Nanobody swaps against a Bclasvirinae minor tail protein

Target, the Bclasvirinae minor tail protein (possibly one domain of it): MTQPPDTTAPEDDGYVYAVGFEVADIPGETLPPQPQEPLPPSPDAGTAEQAAYADAVAAHLEAMRVYNGNIAAMLASEAYWRYVRTEMPTREAAEAQVREVLAVHTANPLVRNIGLDRVERPEWERVALTPTT

Starting nanobody, numbered sequentially along the chain: QVQLVESGGGLVQPGGSLRLSCVDSRSFSRLDTLNWYRQAPGKERELVAALNIFSSTKYADSVKGRFTISRDNAKNTVYLQMRDLKPEDTAVYYCNLPSNRDPLNNPWGQGTQVTVSS

The two are predicted to dock like this:
């Protein structure tokens, strides 16, 4: 026996499959400037210079907290999110791609809603031309 | 072009420590998520540690409390500090910086071998 039932040929269920996800695209002109990390003093610097550096580090941490809060507020807006869908040759290829995107982006706050999408395969038909006058 | 280079692996006894490094030829962006993965022979690649744009970290349960991810933006370097290493930590370790503009284009580095045996 060369072909058991339901296992000898790929199933064609009439769908096109894709990997789908949302990605945040924040335009550079709306992205707030990143705070600059302070430069440490020389190893020979005196106590006053070391204390000033400690104060600059504390100020930098607060600036980063504010910067991160601004980015989080932007990501809370739906205006920066777009849906991306990439068709794959087979369901198996689409599923593999979904697993890869999950594996590398699950911890990434700029990518969300990762999954497997499908649509009924379109069928072409011949139609008449619109008459000209 | 993208070139991720992992280093710092080696042979170590159980209970030992290693620090892995990952250097990217591009400058890191504040918006990059930074990941460490590992793959043991015959097993799937698994996420070990991640550091996102908010400085939030995520760790696999098997490494929590033993591994620490960090970065040095001045050196374009991501680190994985591994302590209290166990034989089950033996694997090739990879860093990965997923693309936010093209989430399907996520190149892998060469990896660095970590072997924990007595």
């Amino acid at each position: 026996m060369t072909q058991p039932p339901d296992t000898t040929a790929p199933e064609d269920d009439g769908y096109v499959y894709a990997v789908g996800f949302e990605v945040a695209d924040i335009p550079g002109e709306t992205l707030p400037p990143q705070p600059q990390e302070p430069l440490p003093p020389s190893p020979d610097a005196g106590t006053a210079e070391q204390a000033a550096y400690a104060d600059a580090v504390a100020a930098h941490l607060e600036a980063m907290r504010v910067y991160n809060g601004n980015i989080a507020a932007m990501l809370a807006s739906e205006a920066y999110w777009r849906y991306v869908r990439t068709e794959m040759p087979t369901r198996e290829a689409a599923e593999a791609q979904v697993r890869e995107v999950l594996a590398v982006h699950t911890a990434n706050p700029l990518v969300r809603n990762i999954g497997l999408d499908r649509v009924e395969r379109p069928e072409w038909e011949r139609v008449a031309l619109t008459p000209t006058t | 072009q993208v070139q991720l280079v992992e280093s710092g692996g080696g042979l170590v006894q159980p209970g030992g420590s290693l620090r892995l490094s990952c250097v990217d030829s591009r400058s890191f962006s504040r918006l990059d998520t930074l990941n460490w993965y590992r793959q043991a022979p015959g097993k799937e690649r698994e996420l070990v540690a991640a550091l996102n744009i908010f400085s939030s970290t995520k760790y696999a349960d098997s490494v929590k409390g033993r591994f620490t991810i960090s970065r040095d933006n001045a050196k374009n370097t991501v680190y994985l500090q591994m302590r209290d290493l166990k034989p089950e930590d033996t694997a090739v370790y990879y860093c990965n910086l997923p693309s936010n503009r093209d989430p399907l284009n996520n190149p892998w580095g060469q990896g660095t071998q970590v072997t924990v045996s007595s």

All structures and outcomes are computed rather than measured, with each effect read from a comparison of predicted interfaces.

1. The swap P98F in CDR3 leaves predicted affinity about level with the starting design, which remains the baseline. Binder Pro98 rests against target Val104 and His105, whereas Phe98 keeps only His105. Elsewhere, binder Thr33 leaves target Ala107 and Asn108, and binder Asn35 loses its hydrogen bond to the target Val104 backbone. New contacts, from binder Ile53 to target Leu110 and binder Lys58 to target Ala107, may offset these losses.

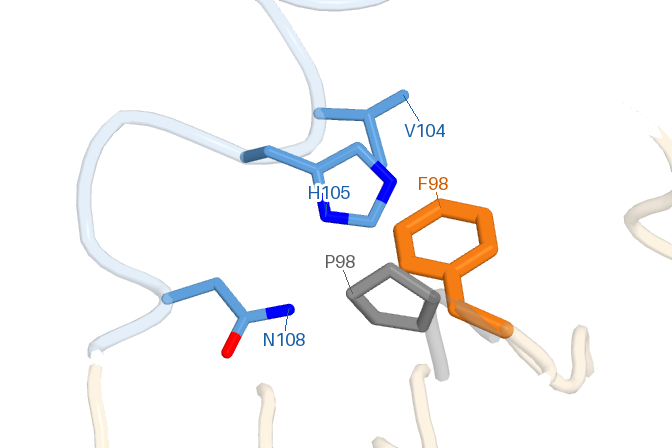
P98F, with the old side chain in gray, the new one in orange, and target Val104, His105 and Asn108 in blue. Dashes in these pictures mark polar contacts in a single prediction; the text goes by what most predictions agree on, which may be fewer bonds.

2. With R30P in CDR1 and N100A in CDR3, predicted affinity rises. Binder Arg30 lies against target Gln34, while Pro30 only grazes target Leu31, Gln34 and Tyr67. Binder Ala100 gives up the hydrogen bond that Asn100 makes to target Asn108 but stays against target Leu110. Proline may stiffen CDR1, and a methyl group may suit the neighboring leucine better than an amide, though neither effect is isolated. Both swaps enter the baseline.

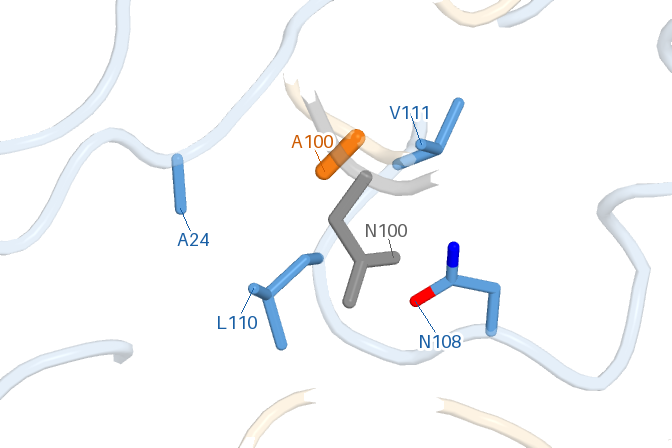
N100A beside target Asn108, Leu110 and Val111.

3. T33V in CDR1 is computed to be unfavorable and is dropped. Binder Thr33 touches target Ala107 and Asn108, but Val33 retains only Asn108. The two side chains have nearly the same shape, with a methyl replacing the hydroxyl, which suggests that this spot beside the target's amide prefers some polarity.

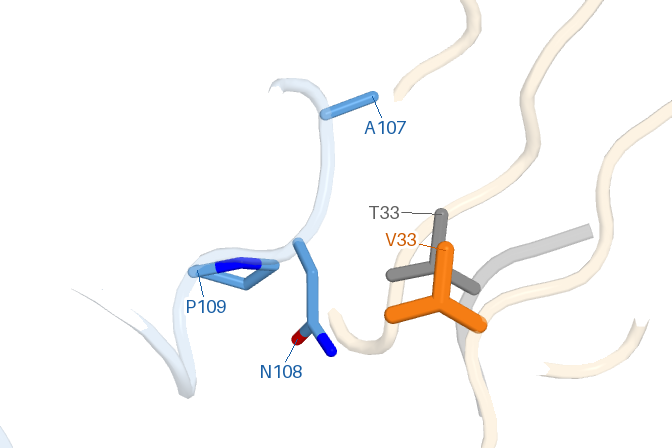
T33V with target Ala107, Asn108 and Pro109.

4. This candidate pairs P103V and N106S in CDR3, and computed binding is essentially unchanged. Binder Val103 keeps proline's contacts with target Phe21 and His105, including the backbone hydrogen bond to His105, and also reaches target Val101 and Val111. At binder position 106, asparagine's contact with target Val104 gives way to a hydrogen bond from serine to target His105. The effects could cancel, or both could be small. The baseline stays as it is.

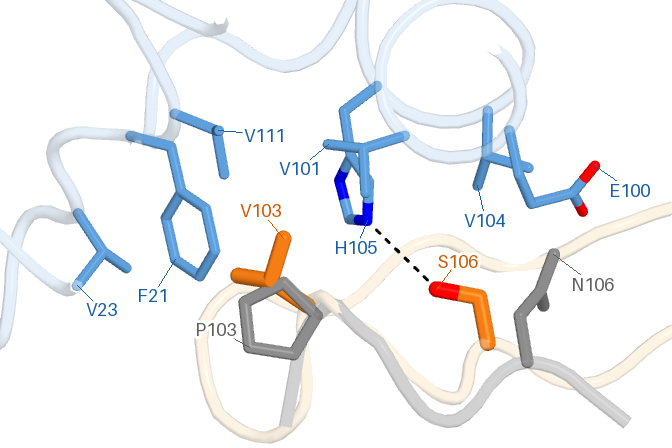
P103V and N106S among target Phe21, Val101, Val104, His105 and Val111.

5. Predicted affinity falls with P98Y in CDR3, so proline stays. Binder Tyr98 preserves the contacts with target Val104 and His105, but binder Thr33 again separates from target Ala107 and Asn108, and binder Asn35 loses its bond to the target Val104 backbone. Binder Pro30, Ile53 and Pro103 gain contacts with target Leu31, Ile71 and Val111, respectively. Both aromatic rings seem to displace their neighbors, though the contacts do not explain why tyrosine fares worse than phenylalanine.

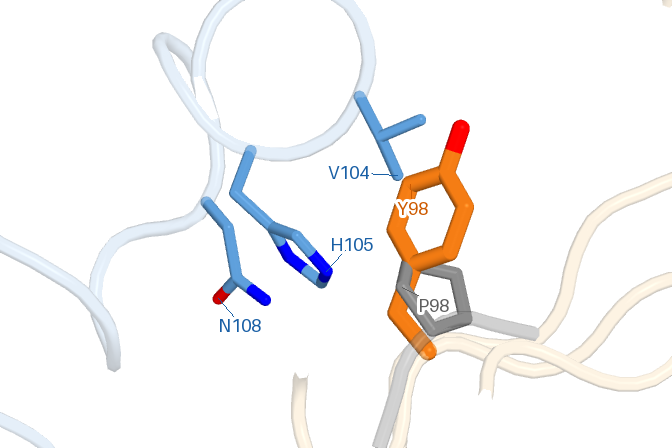
P98Y next to target Val104, His105 and Asn108.

6. L104M in CDR3 makes no appreciable difference to predicted affinity and is not kept. Like binder Leu104, Met104 sits against target Val19, Phe21, Thr86 and Gln97, and it adds a backbone hydrogen bond to Gln97. This patch, where strands meet a helix, appears to accept either of these similarly sized hydrophobic side chains.

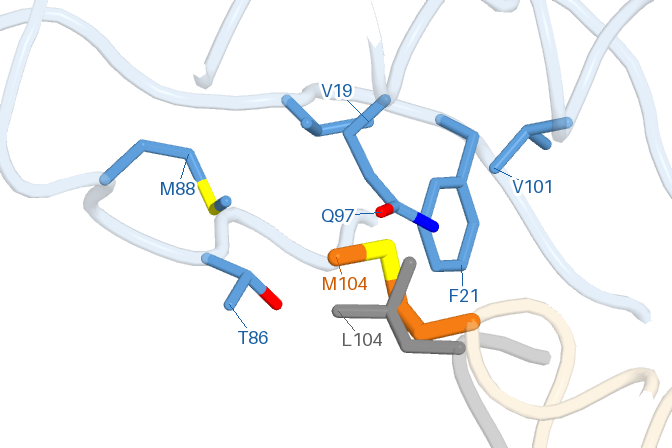
L104M with target Val19, Phe21, Thr86 and Gln97.

7. For L31F in CDR1, computed binding goes down, and the baseline holds. Binder Leu31 and its replacement both contact the target's own Leu31 and Leu110, and binder Pro103 gains a contact with target Val111. No lost contact accounts for the result. A flat, rigid ring may simply fit these target leucines less well.

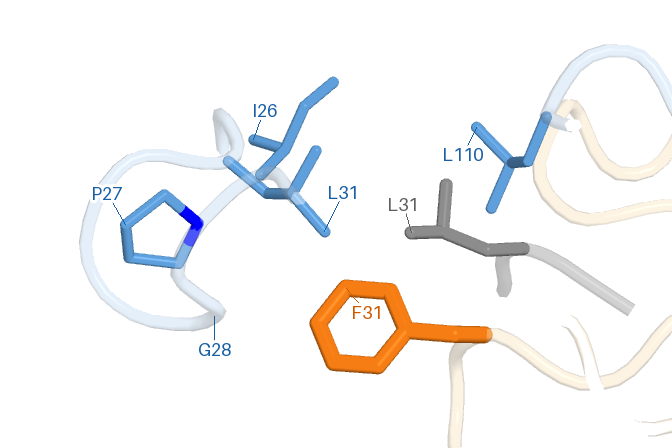
L31F near target Ile26, Pro27, Leu31 and Leu110.

8. The combination of A50Q in CDR2 and A100S in CDR3 is computed to be unfavorable, and neither swap is retained. Binder Gln50, like Ala50, only brushes target Ala107. Binder Ser100 stays on target Leu110 and restores a hydrogen bond to target Asn108. Meanwhile, binder Thr33 loses target Ala107 and Asn108, and the bond from binder Asn35 to the target Val104 backbone disappears. These losses may outweigh the added bond, and either swap could cause them.

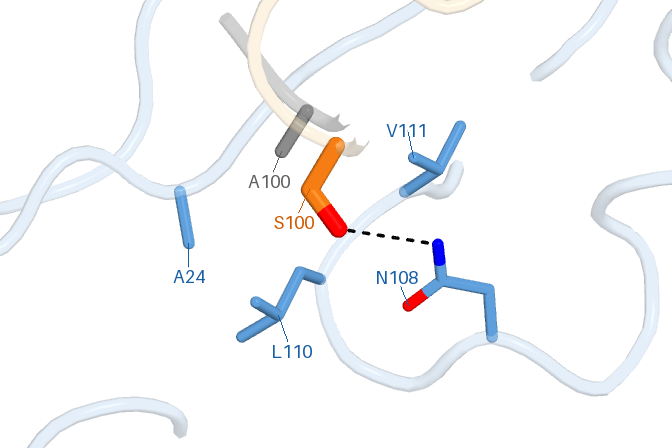
A100S beside target Asn108, Leu110 and Val111.

9. With L31I in CDR1, predicted affinity falls, so leucine remains. Binder Ile31 meets the same partners, target Leu31 and Leu110, leaving the decline unexplained by contacts. Isoleucine branches closer to the backbone than leucine does. Together with the phenylalanine result, this suggests that shape matters here beyond hydrophobicity.

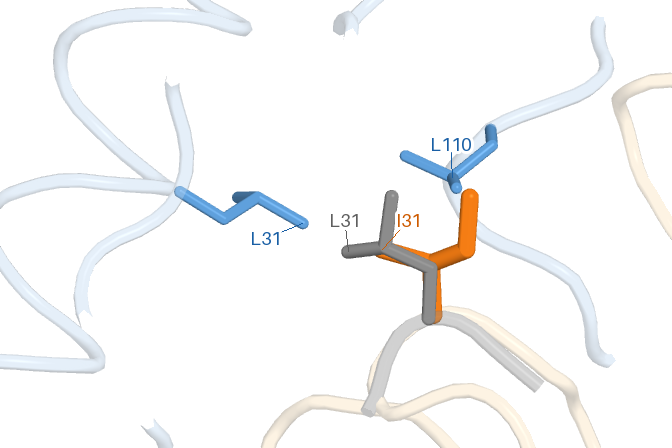
L31I with target Leu31 and Leu110.

10. This candidate carries I53L in CDR2 and P103V in CDR3, and computed binding goes up. Binder Ile53 touches only target Pro109, while Leu53 also reaches target Ile71 and Leu110, bridging a helix and a loop. Binder Val103 again adds target Val101 and Val111 while holding Phe21 and His105, and binder framework Trp108 gains a contact with target Val104. Broader hydrophobic packing is a plausible cause, but neither swap is tested alone. Both join the baseline.

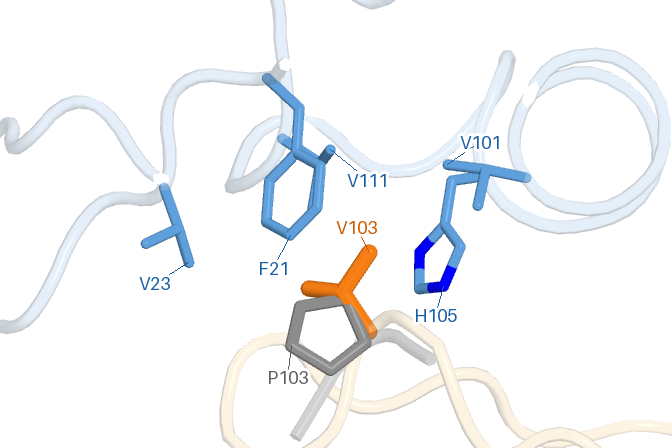
P103V among target Phe21, Val101, His105 and Val111.

11. Predicted affinity holds steady with K58R in CDR2, and lysine is kept. Binder Lys58 skims target Thr106, and Arg58 is similarly marginal against target Thr106 and Ala107. Exchanging one long, positive side chain for another seems to matter little at this edge of the interface.

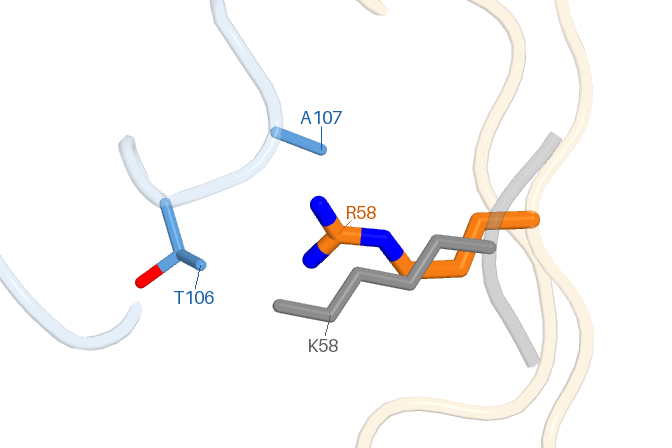
K58R near target Thr106 and Ala107.

12. With L31G in CDR1 and V103S in CDR3, predicted affinity falls sharply, and the candidate is discarded. Lacking a side chain, binder Gly31 scarcely reaches target Leu31 and Leu110. Binder Ser103 keeps target Phe21 and the backbone bond to His105 but no longer packs against target Val101, His105 or Val111. Binder Leu104 also loses target Val19, and binder Asn106 its bond to target His105. New hydrogen bonds from binder Asn52, Leu53 and Ser55 to target Ala107, Tyr67 and Gln34, respectively, do not compensate. Lost nonpolar packing is the likely cost, with each swap's share unknown.

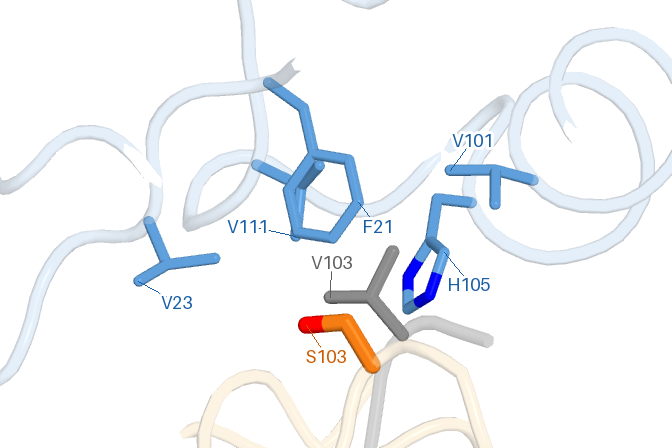
V103S with target Phe21, Val101, His105 and Val111.

13. F54E in CDR2 is computed to be unfavorable and is set aside. Binder Phe54 spreads across target Asn68, Ile71, Ala72, Leu75 and Pro109, whereas Glu54 makes only glancing contact with Asn68 and Ala72. Binder Leu53 also loses target Leu110, although binder Pro30 settles against target Gln34. A carboxylate is costly to remove from water and probably suits this largely nonpolar helix face poorly.

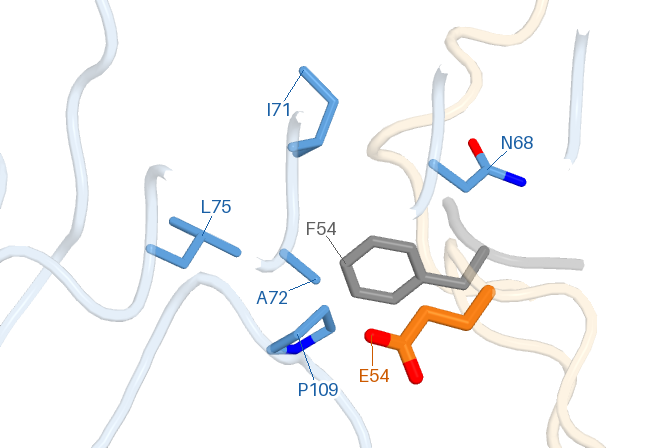
F54E beside target Asn68, Ile71, Ala72, Leu75 and Pro109.

14. L53Y in CDR2 sends computed binding down, leaving the baseline intact. Binder Tyr53 keeps target Ile71 and picks up Tyr67 on the same helix, but lacks leucine's contacts with target Pro109 and Leu110. The larger ring apparently cannot bridge helix and loop in the same way.

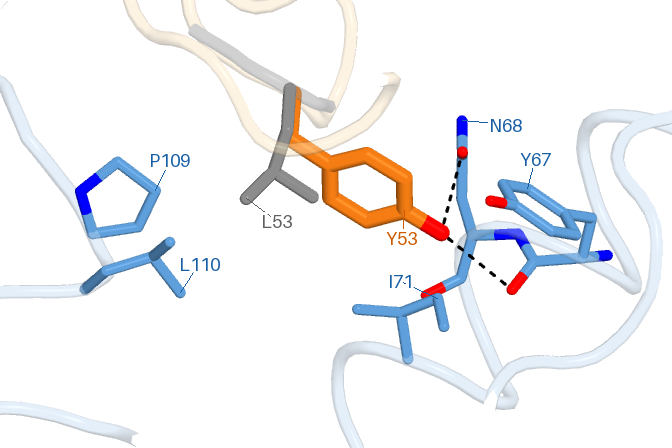
L53Y with target Tyr67, Ile71, Pro109 and Leu110.

15. Together, T33S in CDR1 and K58F in CDR2 are computed to be neutral and are not carried forward. Binder Thr33 contacts target Ala107 and Asn108 and, in this baseline, hydrogen bonds to Asn108. Ser33 only brushes those residues and target Pro109. Binder Phe58 has no consistent target partner, losing lysine's faint contact with Thr106. A hydrogen bond gained between binder framework Tyr37 and the target Val104 backbone may balance the losses.

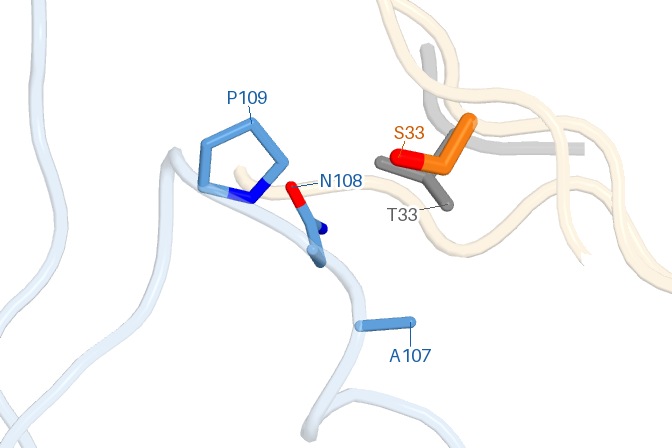
T33S next to target Ala107, Asn108 and Pro109.

16. With F54L in CDR2, predicted affinity is about the same, and phenylalanine stays. Binder Leu54 retains target Asn68 and Ile71 and adds a backbone hydrogen bond to Asn68, while giving up target Ala72, Leu75 and Pro109. Set against the glutamate result, this suggests that nonpolar character matters more here than an aromatic ring.

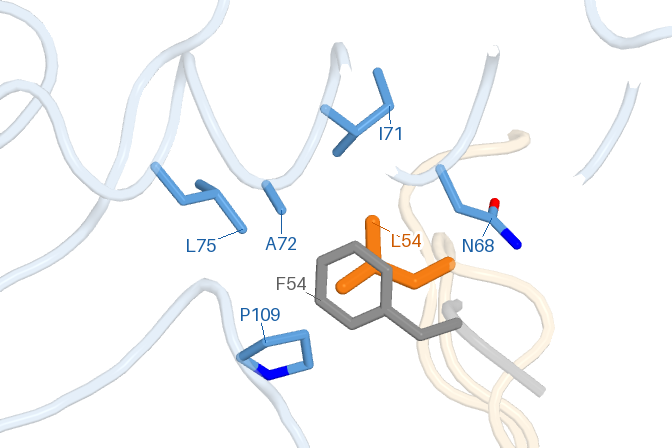
F54L with target Asn68, Ile71, Ala72, Leu75 and Pro109.

17. P98A in CDR3 is computed to be favorable and enters the baseline. Binder Ala98 keeps proline's contacts with target Val104 and His105 and adds a backbone hydrogen bond to target Asn108. Binder Asn96 now meets target Val104, while binder Leu31 loses target Leu31 and binder Thr33 loses its bond to target Asn108. Replacing proline frees a backbone NH, which may explain the new bond. Phenylalanine and tyrosine also have that NH but do not form the bond on their earlier baselines, so alanine's small size probably matters too.

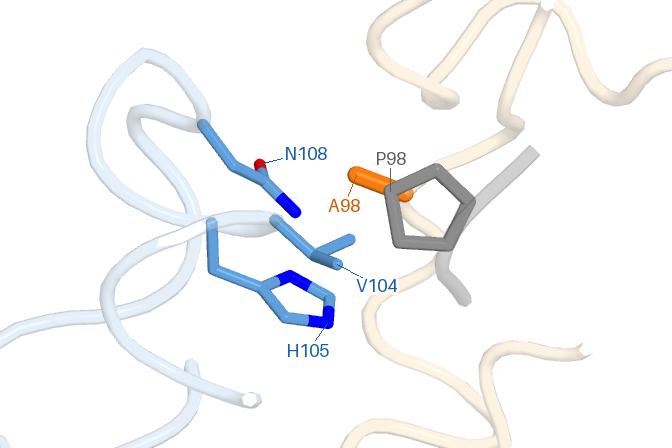
P98A beside target Val104, His105 and Asn108.

Candidate 17 is the best design overall, carrying R30P, I53L, P98A, N100A and P103V. Its predicted affinity is far above that of the starting nanobody, and its interface is modelled with moderate confidence.

Final sequence: QVQLVESGGGLVQPGGSLRLSCVDSRSFSPLDTLNWYRQAPGKERELVAALNLFSSTKYADSVKGRFTISRDNAKNTVYLQMRDLKPEDTAVYYCNLASARDVLNNPWGQGTQVTVSS

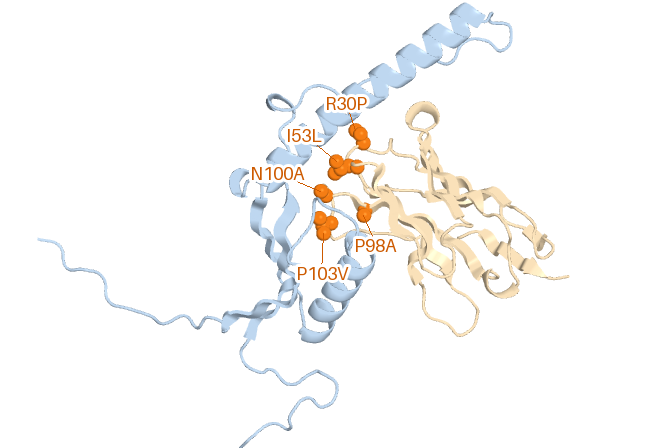
The final complex, with the target in pale blue, the binder in pale orange, and side chains that differ from the start as orange spheres.

For this target, the predictions favor closely fitting nonpolar side chains around its Val101 to Val111 stretch and the neighboring helix and strands. In the binder's CDR3, that means a small Ala98 against target Val104 and His105, and leucine or methionine at position 104 over target Phe21 and Thr86. Binder Val103 among target Phe21, Val101 and Val111, binder Ala100 on target Leu110, and binder Pro30 by target Gln34 are favored too, though only as parts of paired swaps. The same caveat applies to binder Leu53, which links target Ile71 to Pro109 and Leu110. The models also favor leucine at binder position 31, phenylalanine or leucine at 54, and a small hydroxyl-bearing residue at 33. Binder Asn35, Tyr37, Asn106 and Trp108 supply hydrogen bonds around this core, while position 58 appears tolerant.

On the binder, the predictions argue against tyrosine at 53 or 98, phenylalanine or isoleucine at 31, valine at 33 and glutamate at 54. Most strongly, they disfavor stripping the hydrophobic side chains from positions 31 and 103 together, even when new hydrogen bonds form elsewhere.